# Substitutions in a nanobody against an AraC/XylS-type protein

The target was an HTH araC/xylS-type domain-containing protein from Prolixibacteraceae, possibly a single domain of it.

Target sequence: MNKLGIHDMTVELGKIEIMGELSEKKLQMFDAALRNAGLELIRDKKMQHIEKIKAAIYELVYLEDDLPKPNNSDYISKKVSLSYTYINTVFSEMLGTTIEKYIIEQRIERVKELLAYTELSLTDMAFKLHFSSVAHLSSQFKKLTGVNPSFYQKLRNRGKVKP

Starting nanobody, numbered sequentially like the target: DVQLQASGGGSVQAGGSLRLSCVASQNSIGFAPMGWYRQVPGSQRERVALIARDYINYAGSVEGRFTISRDNAKNSIYLQMNNLKPEDSAVYYCRANAAKSYWGQGTQVTVSS

Co-folded model of the target and the binder:
């Protein structure tokens, strides 16, 4: 979308240049610099959107008892005031992962915390964090950490798998 | 079970500042998400601020004026409230989301015109 008048500003600056003589090469270099600045502004705005999307995902994962079982796409889209199609696109483009994968990753980080600081069963954790089953939770946990949840908890209890 | 003790409320003139504290009774909450909520009579509690391991968030109405912080060595969170307005008057509750939600007793904040 040709939007803010980087082209318009280039045309106007060509006239305004307005303040001194510019060769054709200097005008082309100036135009390229304006285009690069516009691209950098777009990238910065996309990263601002990414931070808002991450914030919404943290709320979904960490405030689960304040929310009914939410439609993730509707919640995130409403929270950040962007279409879910755009959100998926910018998240994949800027971070190289999907929103759904990122949500699961955050849920698994939450499972690690619950294993360390509570006596919740895996059944309770799967329910609390909206996994479809204990098997689903265990599979995702092993995929991301390399071990199943029970073994992970055993390692922490024995001494300090922590760096 | 975890007990949370909130303190630091009081009365202040508009434009003033207060600092709320919330102390957890045990280290069992670790890096559990914690936050401050407020409630005026006749309304639902609203989240004011949230702090988690890698994440802090504020309600739009307090952003830029309130700051949440965490001291894990003291099992505490704090809410620094600056430039207080009469609409900030409420009972403030702290919350920890560990095995379940644990809530502190409220502390009253009253901001007069």
């Amino acid at each position: 979308m040709n939007k803010l008048g980087i082209h318009d500003m280039t045309v106007e600056l060509g006239k305004i240049e307005i303040m001194g003589e510019l060769s054709e090469k200097k005008l082309q270099m100036f135009d390229a610099a304006l285009r690069n600045a516009g691209l950098e502004l777009i990238r910065d705005k996309k990263m601002q959107h990414i931070e808002k999307i991450k914030a919404a995902i943290y709320e979904l994962v960490y405030l689960e008892d304040d929310l009914p079982k939410p439609n993730n796409s509707d919640y995130i889209s409403k929270k950040v005031s962007l279409s879910y199609t755009y959100i998926n696109t910018v998240f994949s483009e800027m971070l190289g992962t999907t929103i759904e994968k990122y949500i699961i990753e955050q849920r698994i980080e939450r499972v690690k915390e619950l294993l360390a600081y509570t006596e919740l069963s895996l059944t309770d954790m799967a329910f609390k964090l909206h996994f479809s089953s204990v098997a689903h939770l265990s599979s995702q946990f092993k995929k991301l950490t390399g071990v199943n949840p029970s073994f992970y908890q055993k390692l922490r209890n024995r001494g300090k798998v922590k760096p | 079970d975890v007990q949370l003790q909130a303190s630091g409320g009081g009365s202040v003139q508009a434009g003033g500042s207060l600092r709320l504290s919330c102390v957890a009774s045990q280290n069992s909450i670790g890096f559990a998400p914690m936050g401050w909520y407020r409630q005026v009579p006749g309304s639902q509690r609203e989240r004011v601020a949230l702090i988690a391991r890698d994440y802090i968030n504020y309600a739009g109405s307090v952003e830029g004026r309130f700051t949440i912080s965490r001291d894990n060595a003291k099992n505490s969170i704090y809410l620094q409230m600056n430039n207080l307005k009469p609409e900030d008057s409420a009972v403030y509750y702290c919350r920890a989301n560990a095995a379940k939600s644990y809530w502190g007793q409220g502390t009253q904040v009253t901001v007069s015109s």

Every structure and outcome here came from prediction, and none from a laboratory measurement.

## CDR1 and the base of CDR3

The first mutant combined G30T and R95N. Binder Gly30 had no steady contact, while Arg95 formed salt bridges with target Asp65 and Asp66. The mutant came out behind in the prediction, with no reliable pose. Asparagine may have suited that acidic loop poorly, though either substitution could have been responsible.

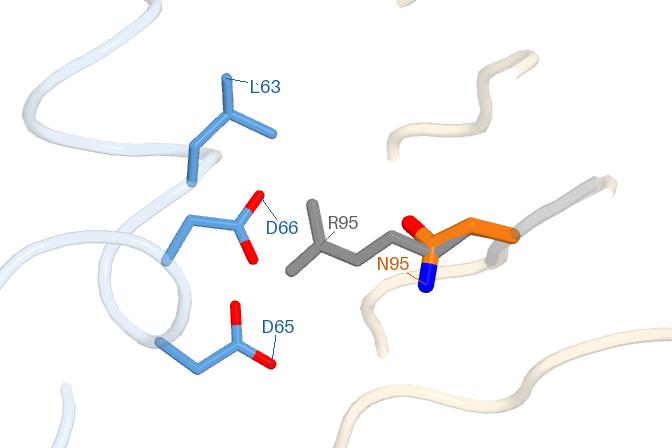
R95N near target Leu63, Asp65 and Asp66, with the old side chain gray, the new one orange and the target blue. Only one of the repeated predictions is pictured each time, with dashes for its possible hydrogen bonds; some don't hold up in repeat predictions, and the text doesn't count them.

S28L replaced a CDR1 serine that had no steady hold on the target. It was predicted to bind better and became the parent sequence. The leucine had no steady contact either, but binder Arg53 gained bonds to target Tyr62, Gln106 and Glu109, while Tyr55 let go of target Glu59 and Arg95 of target Asp65. Any benefit was presumably indirect.

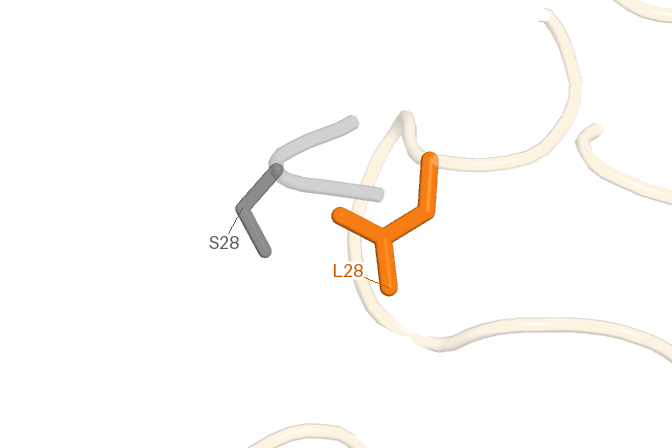
S28L, with no target residue near enough to draw.

R95E reversed the charge of the binder arginine still paired with target Asp66. This mutant fell far behind in the prediction and had no dependable pose. A glutamate facing the target's aspartates was probably repelled.

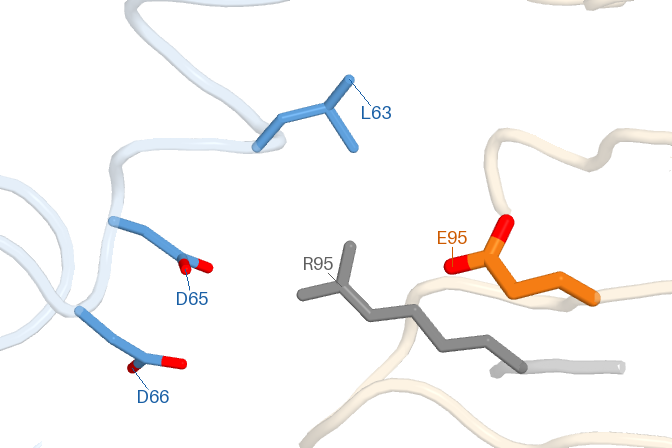
R95E with target Leu63, Asp65 and Asp66.

Next came F31D with S101Y. Binder Phe31 lay against target Glu113 and Tyr117, and Ser101 hydrogen-bonded to target Asp65. Predicted binding was much worse, and no clear pose emerged. Trading a ring for an acid near a glutamate seemed costly, but so might crowding the serine's site.

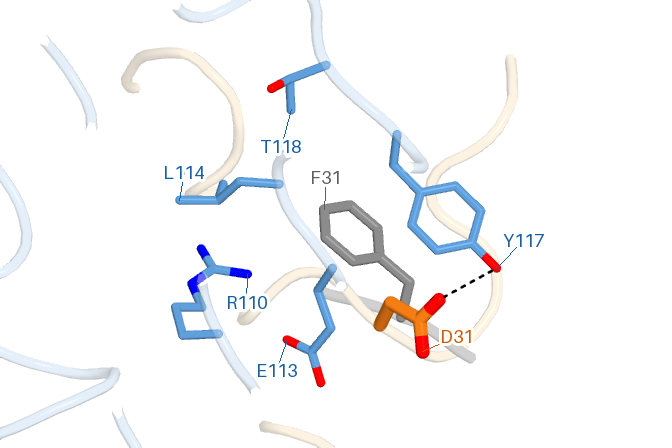
F31D with target Glu113, Tyr117 and their neighbours.

## CDR2 and CDR3

R53H and A99F arrived together. Binder Arg53 bonded to target Tyr62, Gln106, Glu109 and Glu113; Ala99 nestled against target Thr118 and Leu120, its backbone bonding to Lys128. The pair came out far behind in the prediction, without a convincing placement. Histidine may have lacked the reach and charge, or phenylalanine the room.

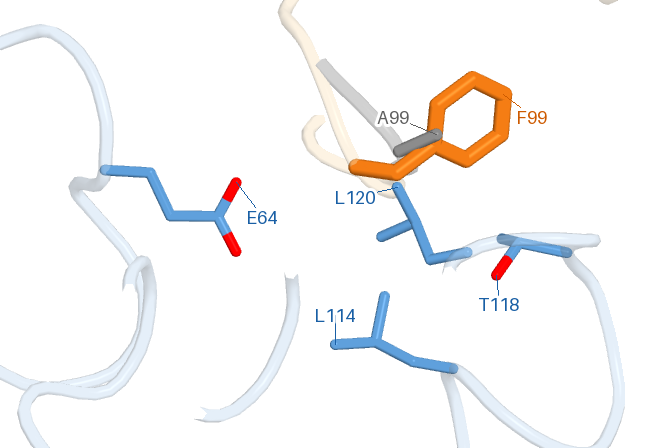
A99F with target Leu114, Thr118 and Leu120.

L50A and R95H changed the binder leucine resting on target Leu63 and the arginine paired with target Asp66. The mutant came out ahead in the prediction, and both substitutions were kept. Ala50 still met Leu63, while His95 only grazed Asp66. Binder Arg47 gained a salt bridge to target Glu64, and Tyr55 recovered target Glu59. The salt bridge from position 95 was apparently dispensable, although neither substitution could be credited alone.

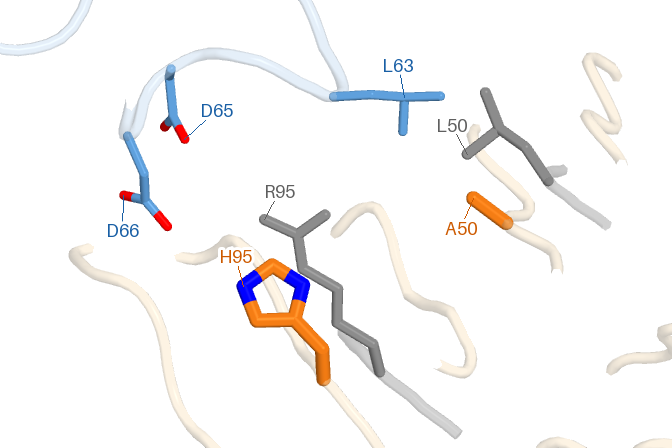
R95H and L50A with target Leu63, Asp65 and Asp66.

Both R53T and Y55N lay in CDR2. Binder Arg53 bonded to target Tyr62 and Glu113, while Tyr55 covered target Ala55, Tyr58 and Glu59, hydrogen-bonding to the last. The mutant was predicted to bind far worse and could not be placed reliably. The shorter side chains perhaps failed to reach the target's helices.

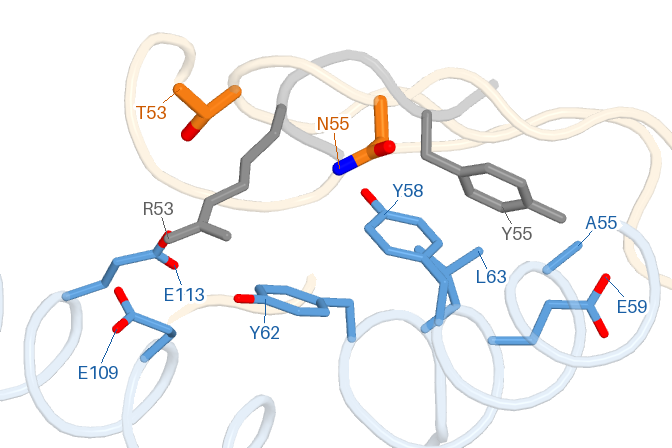
Y55N and R53T with target Tyr58, Glu59, Tyr62 and Glu113.

N27Q altered a CDR1 residue with no steady contact, and Y55D replaced that same binder tyrosine on target Ala55, Tyr58 and Glu59. Together they landed far behind in the prediction, with the pose uncertain. An acid beside Glu59 was the likelier cause.

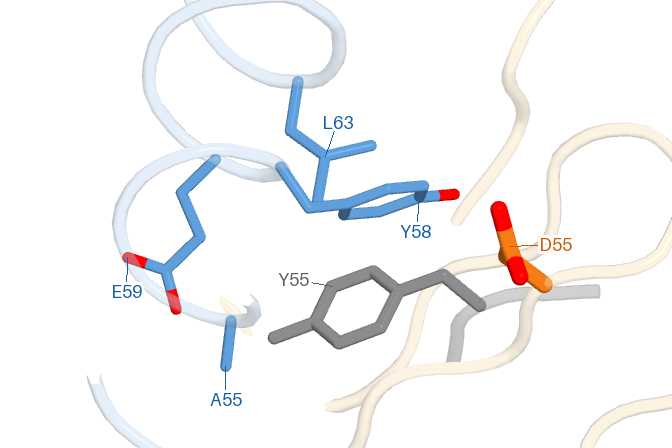
Y55D with target Ala55, Tyr58, Glu59 and Leu63.

## Loops facing the target's helices

The following mutant carried F31Y and K100G. Binder Phe31 now rested on target Tyr117 and Thr118, and Lys100 brushed target Lys128. It was predicted to bind far better and became the parent sequence. Tyr31 kept the packing and added a backbone hydrogen bond to target Arg110, while Gly100 stayed marginal. Framework Tyr37 gained contacts with target Asp65 and Leu67, though some bonds elsewhere were lost. Keeping the ring while removing a positive charge near Lys128 may have helped, but the effects were not separated.

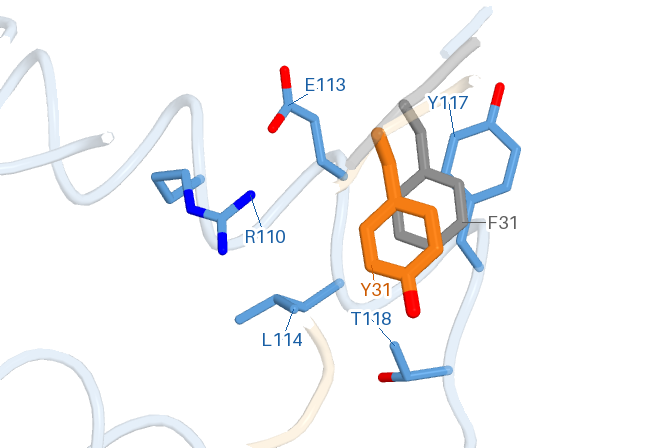
F31Y with target Arg110, Tyr117 and Thr118.

A52V and D54N changed neighbours of target Tyr58: binder Ala52 packed against it, and Asp54 skimmed it. Predicted binding was worse. Val52 spread onto target Tyr62 and Leu63, Asn54 had no steady contact, and binder Tyr55 lost its hydrogen bond to target Glu59. The branched valine may have nudged CDR2 out of position despite touching more.

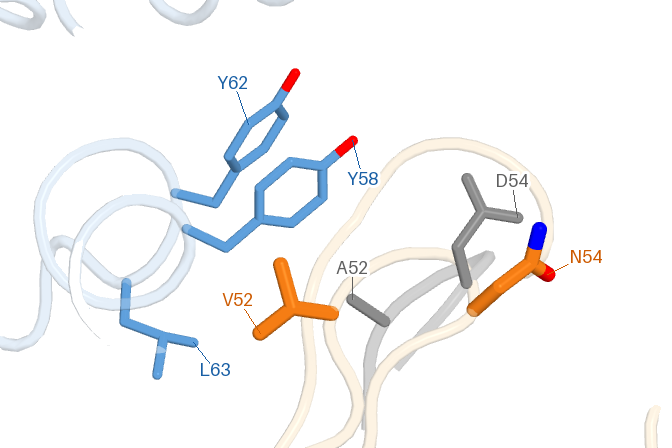
A52V and D54N with target Tyr58, Tyr62 and Leu63.

Y31N with Y55D replaced the binder tyrosine on target Tyr117 and Thr118 and the one on target Tyr58, Glu59 and Leu63. The prediction put this mutant far behind and offered no trustworthy pose. Losing either ring could have accounted for that.

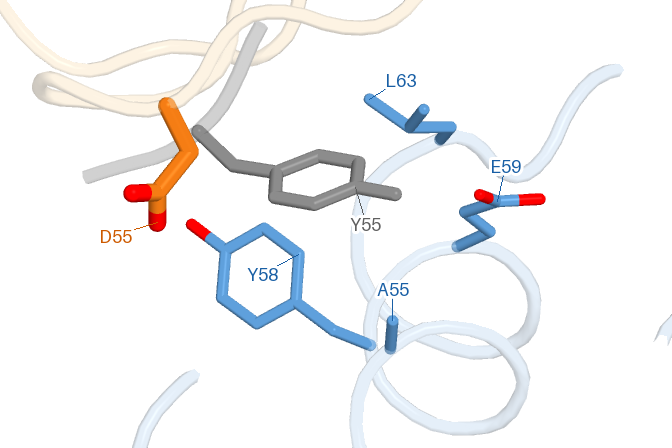
Y55D against target Tyr58, Glu59 and Leu63.

A52M and Y55K revisited binder Ala52, on target Tyr58, and Tyr55, on target Tyr58, Glu59 and Leu63. This mutant came out about level in the prediction, so the parent sequence stayed. Met52 lay on target Tyr62, Lys55 on Tyr58, and binder Pro33 picked up Leu63. Lysine's long chain may have supplied some of the ring's packing, or methionine may have compensated.

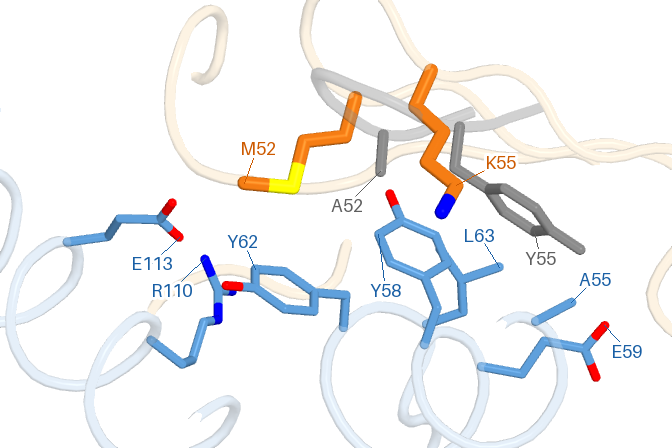
Y55K and A52M with target Tyr58, Glu59, Tyr62 and Leu63.

## The centre of the interface and its flanks

P33R alone replaced the CDR1 proline seated on target Tyr62. It was predicted to bind much worse, and no settled pose appeared. The site probably needed something compact, or the proline helped hold the loop's shape.

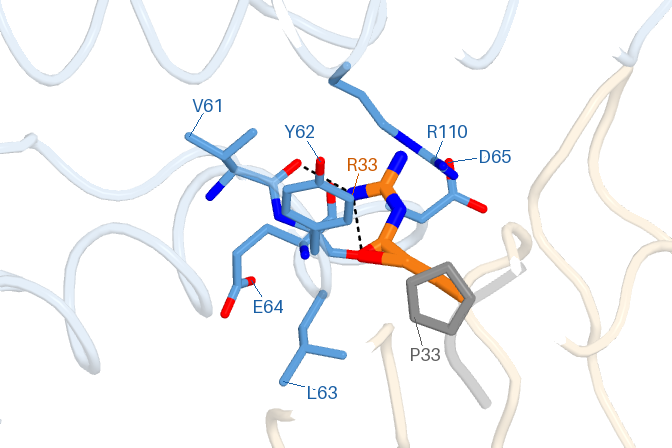
P33R with target Tyr62, Leu63 and Arg110.

Y31I came with N57L. Binder Tyr31 touched target Arg110, Tyr117 and Thr118; Asn57 hydrogen-bonded to target Glu59 and touched Leu63. The mutant trailed far behind in the prediction. The pose moved, leaving Ile31 on target Glu113 and Tyr117, and Leu57 on target Ala55 and Glu59. Both hydrogen bonds disappeared, as did binder Tyr37's contacts with target Asp65 and Leu67. Nonpolar packing and new bonds elsewhere apparently could not make up for this.

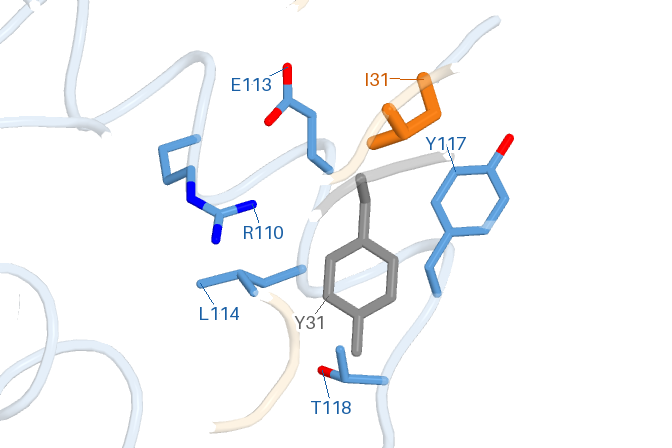
Y31I with target Arg110, Glu113, Tyr117 and Thr118.

R53Y and A98L enlarged the binder's ring content and its CDR3, respectively. Binder Arg53 by then only skimmed target Tyr58, Glu113 and Tyr117, while Ala98's backbone bonded to target Lys128. Predicted binding was far worse, with no credible placement. Leucine might have crowded CDR3, but the contacts did not settle the cause.

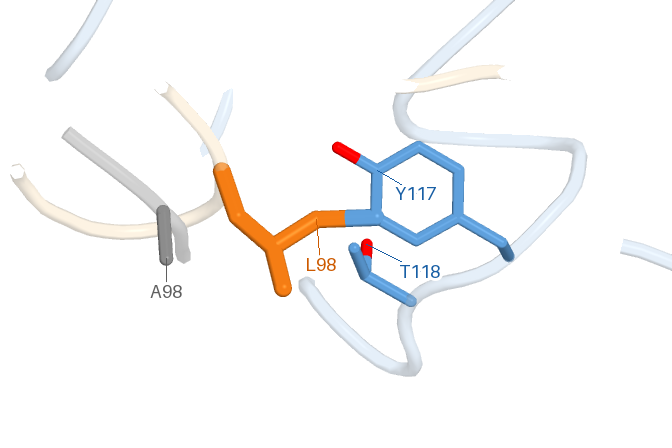
A98L with target Tyr117 and Thr118.

G30S and P33L changed a CDR1 glycine without steady contacts and the proline on target Tyr62. They came out far behind in the prediction. Ser30 reached target Tyr117 and Leu33 still met Tyr62, but the nanobody shifted, and its Tyr37 left target Asp65 and Leu67. Replacing glycine and proline may have reshaped the loop.

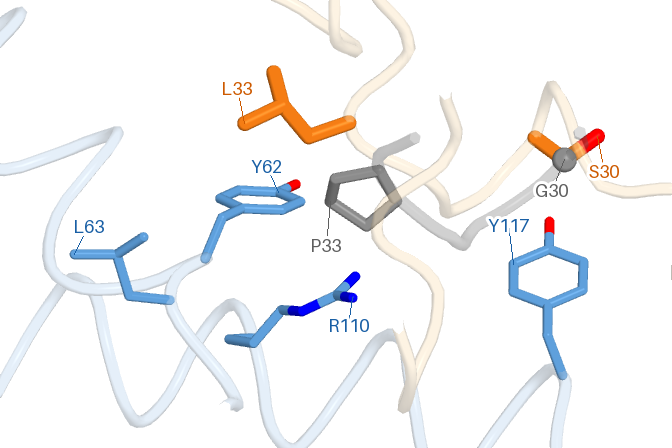
P33L and G30S with target Tyr62, Leu63, Arg110 and Tyr117.

Y55D was then tried by itself, removing the binder ring that lay across target Tyr58, Glu59 and Leu63. It was predicted to bind far worse, without a reliable pose. This substitution was therefore sufficient for a large setback, probably because a short acid lost the packing and faced Glu59's like charge.

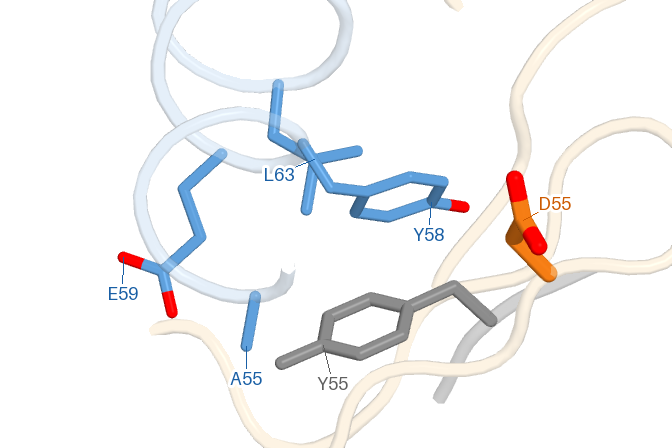
Y55D with target Ala55, Tyr58, Glu59 and Leu63.

Y31E and G100S replaced binder Tyr31, on target Arg110, Tyr117 and Thr118, and Gly100, at the edge of target Lys128. The mutant fell far behind in the prediction, and its placement was unclear. The missing ring was a plausible cause, though serine could have contributed.

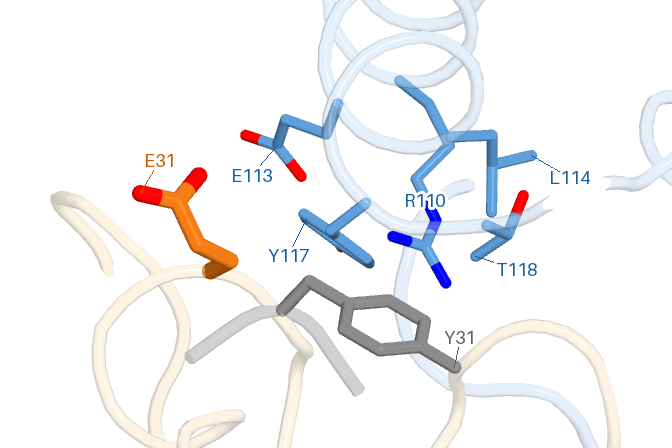
Y31E with target Arg110, Glu113, Tyr117 and Thr118.

## The whole interface

The best design carried S28L, F31Y, L50A, R95H and K100G. It was predicted to bind far better than the starting nanobody, with moderate confidence in the interface.

Final sequence: DVQLQASGGGSVQAGGSLRLSCVASQNLIGYAPMGWYRQVPGSQRERVAAIARDYINYAGSVEGRFTISRDNAKNSIYLQMNNLKPEDSAVYYCHANAAGSYWGQGTQVTVSS

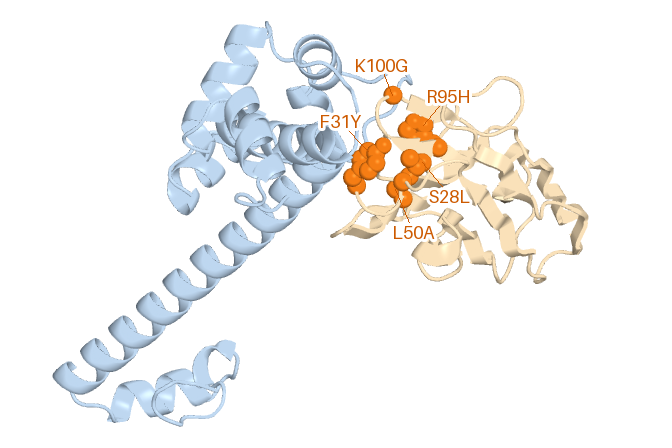
The final complex, with the target pale blue, the binder pale orange and the substituted side chains as orange spheres.

The predictions favored an aromatic residue at binder position 31, against target Tyr117 and Thr118, and proline at 33, on target Tyr62. Across target Tyr58, Glu59 and Leu63, they favored Tyr55, flanked by small Ala50 and Ala52 and hydrogen-bonding Asn57. Lysine at 55 was tolerated alongside Met52.

The target's loop from Leu63 to Pro68 was held largely by binder framework residues Tyr37, Gln44, Arg45, Arg47 and Trp103, joined by His95 and Ser101 from CDR3. Binder Asn97 bonded to target Tyr62, Arg110 and Lys128, with small residues at 98 to 100 beside it. Of these, Ala99 packed against target Thr118 and Leu120.

The clearest things to avoid, according to the predictions, were acids at binder positions 55 and 95 and arginine at 33. Losing the ring at 31, replacing Arg53, or adding bulk at 98, 99 or 101 also looked unfavorable, although those substitutions were only ever tried in pairs.